The binder covers a surface of the DUF3558 domain-containing protein from Streptomyces hoynatensis that is formed by several strands, a helix and neighbouring loops. All structures and binding effects described here are predicted by computation, not measured in the laboratory.

Target sequence: MFTAGALSACGGGEPKERSYELPTDLCGVEVDQDLYDPIFPPGDDIDISGSVSREFPLSGCTVEVDGEEVINLGTFPSGYDLEGLVVIGPYQNDLDEGEEVPGRYEMMVWPDAVFAVSDCVVPRYAPGFSVGLWATYPDDEDDSRRILADLIEPLTASAAQEVGCVEPE

Starting design, a 67-residue minibinder: MSIVDEKLEDLDKKGTVSFEIKGVYFVAMKLGNKYFLNYRYSDEDIYTDGRFNSYEDMKEKIEELVR

Folding the sequences together gives this model.
Amino acid sequence: MFTAGALSACGGGEPKERSYELPTDLCGVEVDQDLYDPIFPPGDDIDISGSVSREFPLSGCTVEVDGEEVINLGTFPSGYDLEGLVVIGPYQNDLDEGEEVPGRYEMMVWPDAVFAVSDCVVPRYAPGFSVGLWATYPDDEDDSRRILADLIEPLTASAAQEVGCVEPE
Amino acid sequence: MSIVDEKLEDLDKKGTVSFEIKGVYFVAMKLGNKYFLNYRYSDEDIYTDGRFNSYEDMKEKIEELVR
Repeated sequence: MFTAGALSACGGGEPKERSYELPTDLCGVEVDQDLYDPIFPPGDDIDISGSVSREFPLSGCTVEVDGEEVINLGTFPSGYDLEGLVVIGPYQNDLDEGEEVPGRYEMMVWPDAVFAVSDCVVPRYAPGFSVGLWATYPDDEDDSRRILADLIEPLTASAAQEVGCVEPE
Repeated sequence: MSIVDEKLEDLDKKGTVSFEIKGVYFVAMKLGNKYFLNYRYSDEDIYTDGRFNSYEDMKEKIEELVR
């Protein structure tokens, strides 16, 4: 069917869109999809390696879209404080540049990263459990901080549950 | 290729691997460009944490623990 005079071609080569399906969990961690949907960029191919589980309380997970790392999630038994997470993190974050996130855990956010420290105890580990999430999308610093800040508390709660972390008495 | 290299062979693909050498239990994890190790002797209850800036530094620690 030919549409003469129609300007339907204004989106013929549409902006890059997300053709892969949004994962139903984040690296094995059940959390509301609406919370993490915004950190999954447009692209065609998704590849996820690693997952969080009771077998691996020390877990690393990497999400690639079109061959580029876009999300990294780490869980750390024998928890680090925020200063420790900054030092050992896979990206160069400066503790002084982070913003505290109020809530259930000790939490701090940067444009590309967010950390949480819980005082729960994973069996066979010293007290403490920490979650680090690094995400390069979206590019807008204010949007990224807001999205990561909203995500980290429910993510940490669910990750702690997944690995069997027990609240101290 | 050392025994340690063999045990760590799938680390990049799986993100985290676990193994035992000479009665020492290990969990090794790679995240970005950093390496993390939990280790425990068979007669201990609690894992000990180790952190490294390179594969070779982590490998050297594993070799030391099983020497």

On the target, Phe56, Leu58, Phe76 and Ile88 offer nonpolar side chains, with Tyr80 and a loop bearing Arg124 and Tyr125 completing the site. The binder meets it mainly with four strands. Its Thr16 hydrogen-bonds to the target backbone, Val27, Met29, Leu31 and Phe36 supply hydrophobic packing, and residues 45 to 47 lie along the Arg124 loop.

Each trial makes substitutions in the binder and is compared with the current lead, initially the starting design. Substitutions are carried forward only when they produce a new lead.

## Trial 1

With Leu37Arg and Arg40Asn, both in strand 3, predicted affinity falls. Position 37 only grazes target Leu58 either way. Asn40 removes a positive charge near target Arg124, which should ease repulsion, but binder Asn38 loses its hold on target Tyr125 and binder Tyr47 stops packing against Arg124. These losses may outweigh the relief.

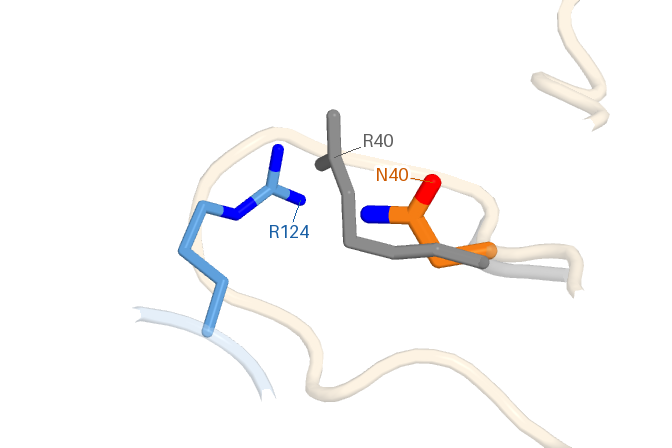
Arg40Asn beside target Arg124, with the old side chain in gray, the new one in orange and target residues in blue. Throughout, dashed lines are the polar contacts of just the one model drawn; the text follows the consensus of the predictions, so the two can differ.

## Trial 2

Lys13Arg in helix 1 and Leu31Phe in strand 2 leave computed binding about level. Residue 13 remains peripheral. The phenylalanine keeps target Gly60, Asn72 and Leu73 as neighbours and trades Trp134 for Gly74 and Phe76, apparently an even exchange of packing.

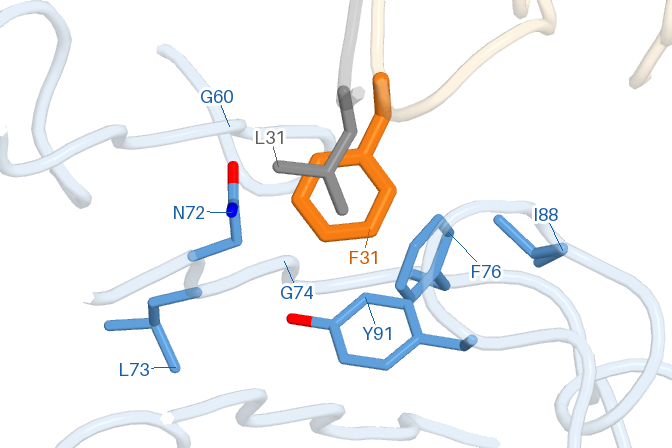
Leu31Phe among target Gly60, Asn72, Leu73, Gly74 and Phe76.

## Trial 3

Pairing Leu31Phe with Arg51Lys in strand 4 gives a design that scores about the same as the current lead. Phe31 again reaches target Phe76, while the shorter Lys51 gives up packing on target Tyr80 and Ile88. Binder Lys34 picks up Ile88, perhaps compensating, and the hydrogen bond from binder Asn38 disappears without evident net cost.

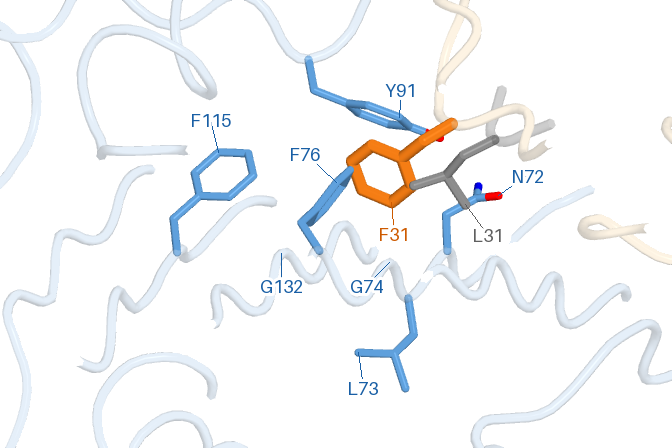
Leu31Phe with target Asn72, Leu73, Gly74, Phe76 and Gly132.

## Trial 4

After Lys14Asn in helix 1 and Lys30Gln in strand 2, predicted affinity holds steady. Both lysines make only glancing contact. Asn14 adds a backbone-to-backbone hydrogen bond with target Gly50, while binder Leu31 slips off target Leu73. Neither charge seems essential.

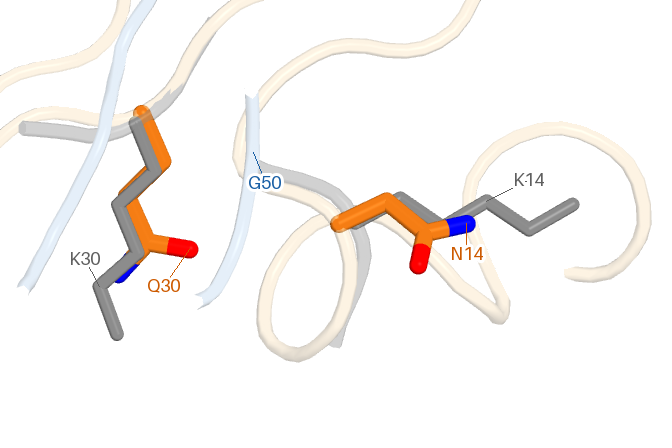
Lys14Asn and Lys30Gln, shown with target Gly50.

## Trial 5

The design bearing Phe36His in strand 3 and Asp49Asn in strand 4 is about as likely to bind, by the model, as the current lead. Histidine preserves packing on target Leu58, Phe76 and Ile88, suggesting that another flat ring can serve. Asn49 drops the hydrogen bond to target Tyr80, which appears dispensable here.

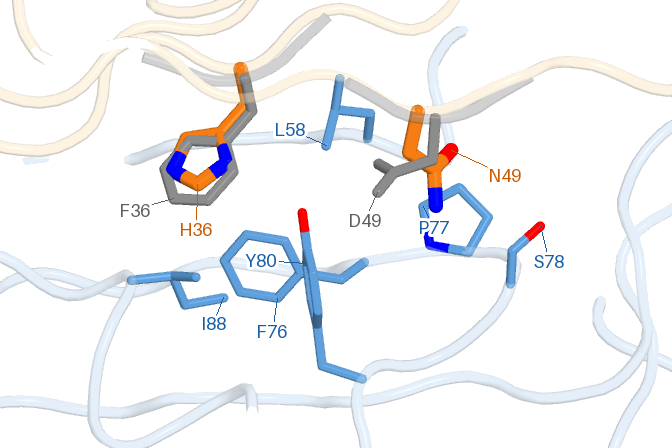
Phe36His and Asp49Asn with target Leu58, Phe76, Tyr80 and Ile88.

## Trial 6

Lys34Glu and Phe36Met alter strand 3, and computed binding goes down sharply. Glu34 gains packing on target Ile88 and a hydrogen bond to the Gly89 backbone, whereas Met36 abandons Ile88 for Tyr80. A flexible chain may fill this patch less well than a ring, though the charge reversal on an acidic target could also contribute.

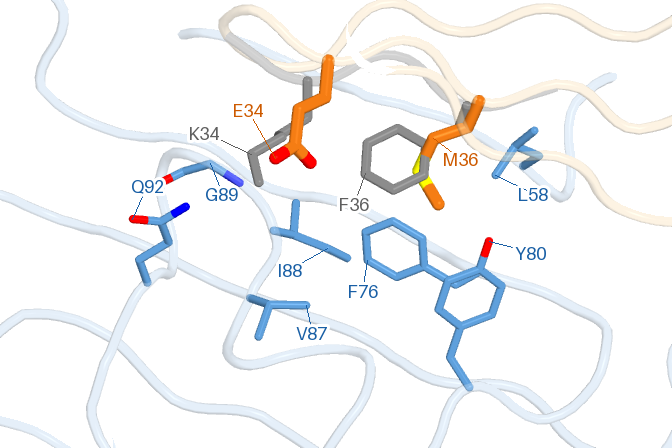
Phe36Met and Lys34Glu with target Leu58, Phe76, Tyr80, Ile88 and Gly89.

## Trial 7

Ser18Asn in strand 1 and Asp45Asn in the loop after strand 3 make little difference to predicted affinity. Asn18 stays against target Phe56 and adds a hydrogen bond to Glu55. Residue 45 keeps its bond to target Arg124, which uses the backbone and so need not depend on charge.

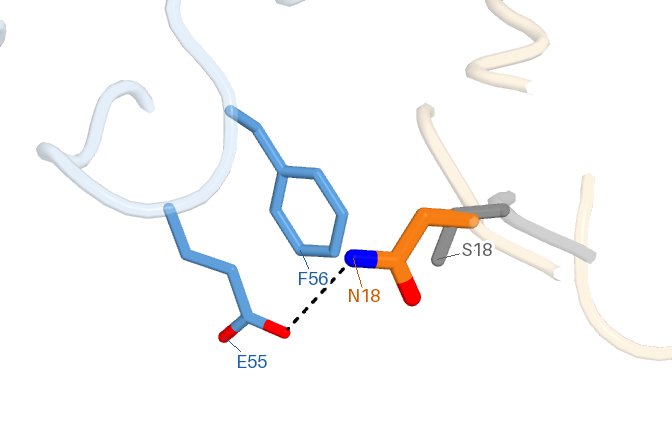
Ser18Asn beside target Glu55 and Phe56.

## Trial 8

A design combining Leu31Tyr and Phe36Met scores below the current lead. Tyr31 hydrogen-bonds to target Asn72 and extends its packing to Gly89 and Pro90, but Met36 loses target Phe76. Methionine is common to this trial and trial 6, which casts suspicion on it without isolating it.

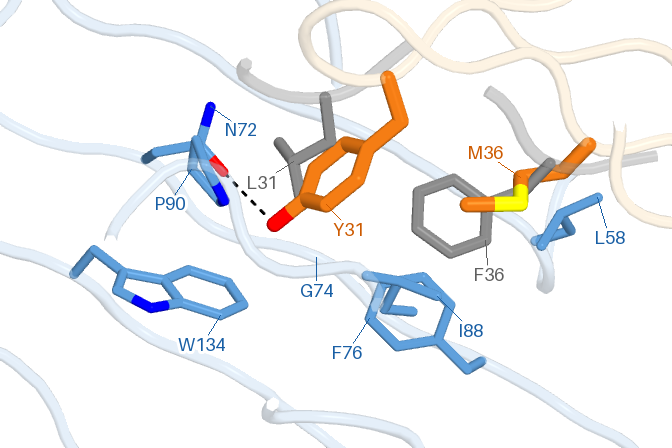
Leu31Tyr and Phe36Met with target Leu58, Asn72, Phe76, Ile88 and Pro90.

## Trial 9

When Met29Gln and Leu31Asn enter strand 2, predicted affinity falls steeply. Both amides find hydrogen bonds to the target backbone, Gln29 at Ser59 and Asn31 at Ile88 and Gly89. However, residue 31 leaves its former partners, and binder Thr16 loses target Phe56 and its bond to Leu58. Polar groups, which are costly to strip of water, seem poor replacements for this hydrophobic pair.

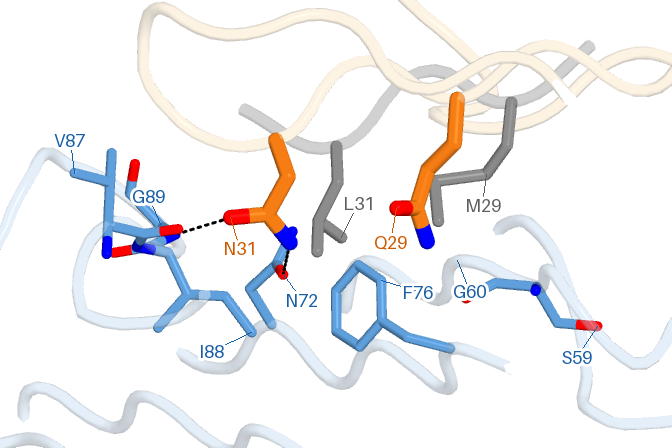
Leu31Asn and Met29Gln with target Ser59, Phe76, Ile88 and Gly89.

## Trial 10

With the loop substitutions Gly15Lys and Ile46Leu, computed binding goes up, and this design becomes the current lead. Where glycine only brushes target Gly60, lysine packs along Ser49, Gly50 and Gly60. Leu46 meets target Arg124 and Tyr125 as isoleucine does. The added surface at position 15 is the likelier cause, although the two are tested together.

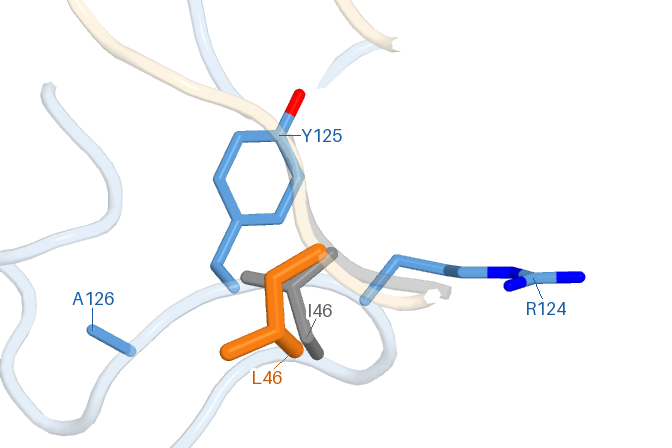
Ile46Leu against target Arg124, Tyr125 and Ala126.

## Trial 11

Tyr41Pro in strand 3 and Tyr47Phe in the following loop leave predicted affinity essentially unchanged. Position 41 has no persistent target contact. Phe47 retains the backbone hydrogen bond to target Arg124 and the packing on Arg124 and Tyr125, so the hydroxyl looks unnecessary. A salt bridge from binder Asp45 to Arg124, present in the current lead, is lost.

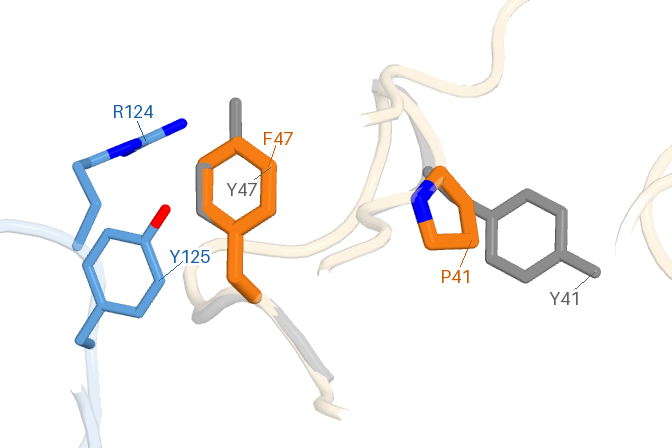
Tyr47Phe and Tyr41Pro, shown with target Arg124 and Tyr125.

## Trial 12

Tyr47Phe together with Arg51Val scores roughly level with the current lead. Phenylalanine again reproduces the tyrosine's contacts. Val51 rests on target Ile88 instead of Tyr80, suggesting that this strand 4 position needs neither length nor charge.

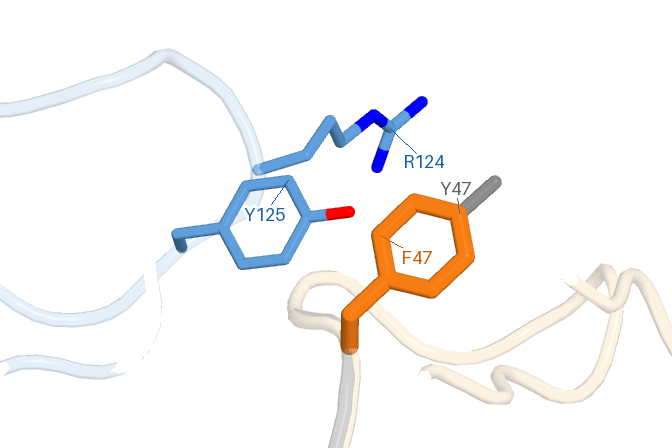
Tyr47Phe against target Arg124 and Tyr125.

## Trial 13

Ser18Gly in strand 1 and Thr48Lys in strand 4 yield a design that is more likely to bind, by the model, and it becomes the current lead. Gly18 largely withdraws from target Phe56, residue 48 has no lasting contact before or after, and binder Leu31 gains target Pro90. These contacts hardly explain the gain; long-range attraction between lysine and the acidic target is one possibility.

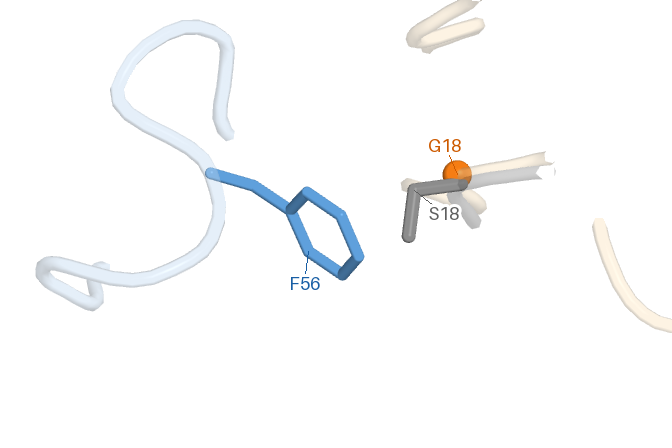
Ser18Gly beside target Phe56.

## Trial 14

On introducing Leu37Ile and Tyr47Leu, computed binding goes down. Residue 37 stays marginal to target Leu58, though binder Thr16 loses its bond there. Leu47 keeps the backbone hydrogen bond to target Arg124 but packs only on Tyr125, plausibly because it lacks a broad ring to lay against the arginine.

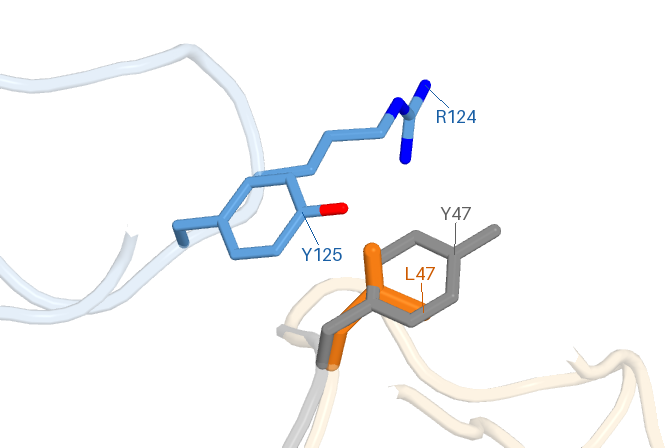
Tyr47Leu with target Arg124 and Tyr125.

## Trial 15

Phe36Tyr and the reversion Leu46Ile keep predicted affinity about where it is. Tyr36 still packs on target Leu58 and Phe76, and replaces packing on Ile88 with a hydrogen bond to its backbone. Ile46 retains target Arg124 and Tyr125, lending indirect support to Lys15 as the source of the gain in trial 10.

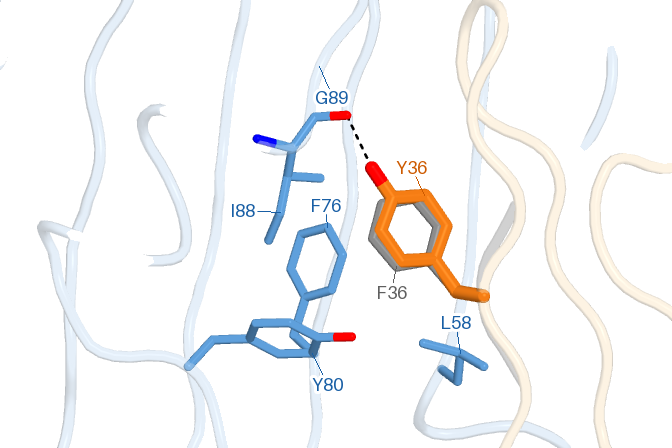
Phe36Tyr with target Leu58, Phe76, Ile88 and Gly89.

## Trial 16

Carrying Lys13Val and Tyr47Ile, the design scores far below the current lead. Residue 13 remains at the fringe. Ile47 loses both packing and the backbone hydrogen bond at target Arg124, settling on Pro77 and Tyr125, while binder Thr16 and Asn38 each lose a hydrogen bond. Branching close to the backbone may disturb the loop pairing, beyond the loss of the ring.

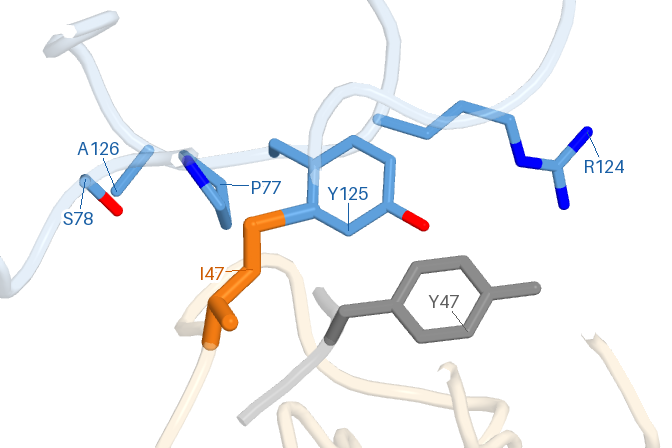
Tyr47Ile with target Pro77, Arg124 and Tyr125.

## Trial 17

Phe36Leu with Arg40Asn makes the design less likely to bind, by the model. Leu36 exchanges target Ile88 for Tyr80, as methionine does in trial 6. Asn40 again removes the like charge near target Arg124, yet the salt bridge from binder Asp45 disappears. Either substitution could be responsible.

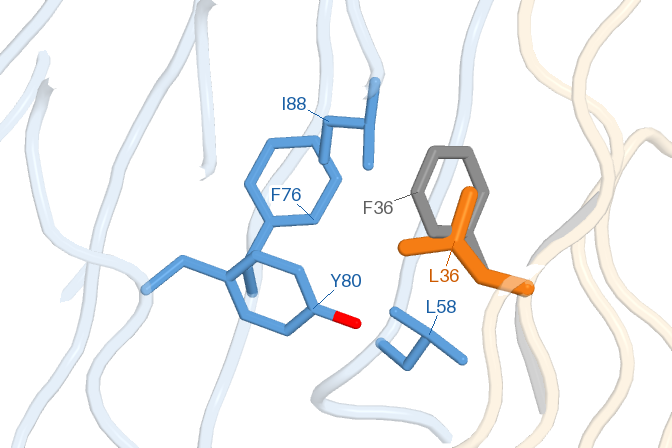
Phe36Leu among target Leu58, Phe76, Tyr80 and Ile88.

## Trial 18

Lys13Arg and Arg51Lys produce no clear shift in computed binding. Both conserve charge: Arg13 skims target Ser49 and Gly50 as lysine does, and Lys51 maintains packing on target Tyr80 and Ile88.

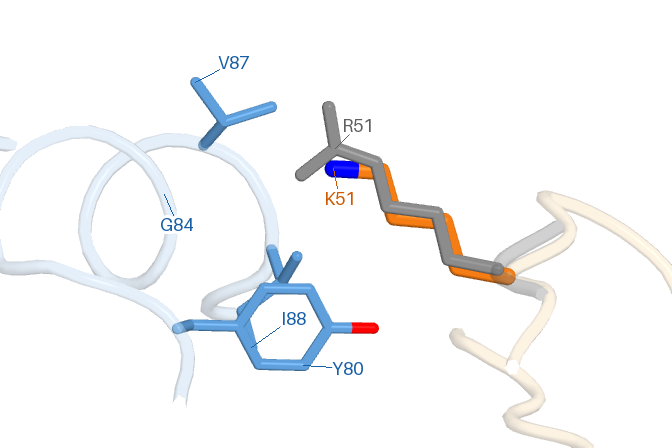
Arg51Lys with target Tyr80, Gly84, Val87 and Ile88.

## The resulting design

The best design overall comes from trial 13 and carries Gly15Lys, Ser18Gly, Ile46Leu and Thr48Lys. Its predicted affinity is far above that of the starting design, and its interface is modelled with confidence.

Final sequence: MSIVDEKLEDLDKKKTVGFEIKGVYFVAMKLGNKYFLNYRYSDEDLYKDGRFNSYEDMKEKIEELVR

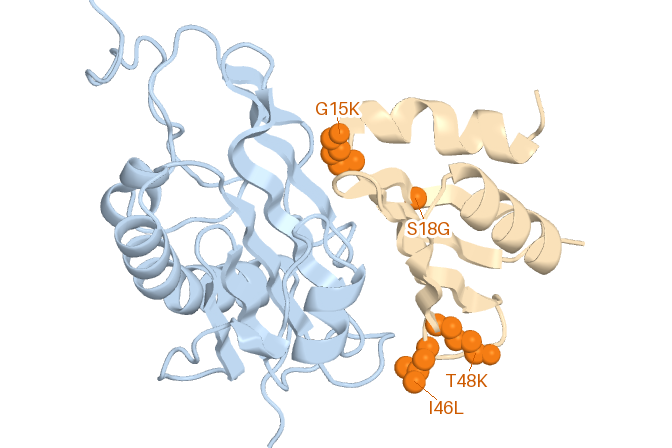
The final complex, with the target in pale blue, the binder in pale orange and side chains that differ from the start as orange spheres.

## What the target asks of a binder

The predictions favor a hydrophobic centre, with binder Val27, Met29 and Leu31 covering the target strands and an aromatic ring at position 36 against target Leu58 and Phe76. A second ring, tyrosine or phenylalanine at position 47, suits target Arg124 and Tyr125, supported by backbone hydrogen bonds and by leucine or isoleucine at 46. Binder Thr16 and Asn38, never varied, provide polar anchors. Lysine at 15 and the Gly18 and Lys48 pair accompany the gains, while positions 49 and 51 tolerate the changes tried.

Because substitutions come in pairs, individual assignments remain inferences. With that reservation, the predictions argue against aliphatic side chains at 36 or 47, amides at 29 and 31 together, and asparagine at 40, despite the like charge it removes. Extra hydrogen bonds do not appear to repay lost hydrophobic packing at the centre of this site.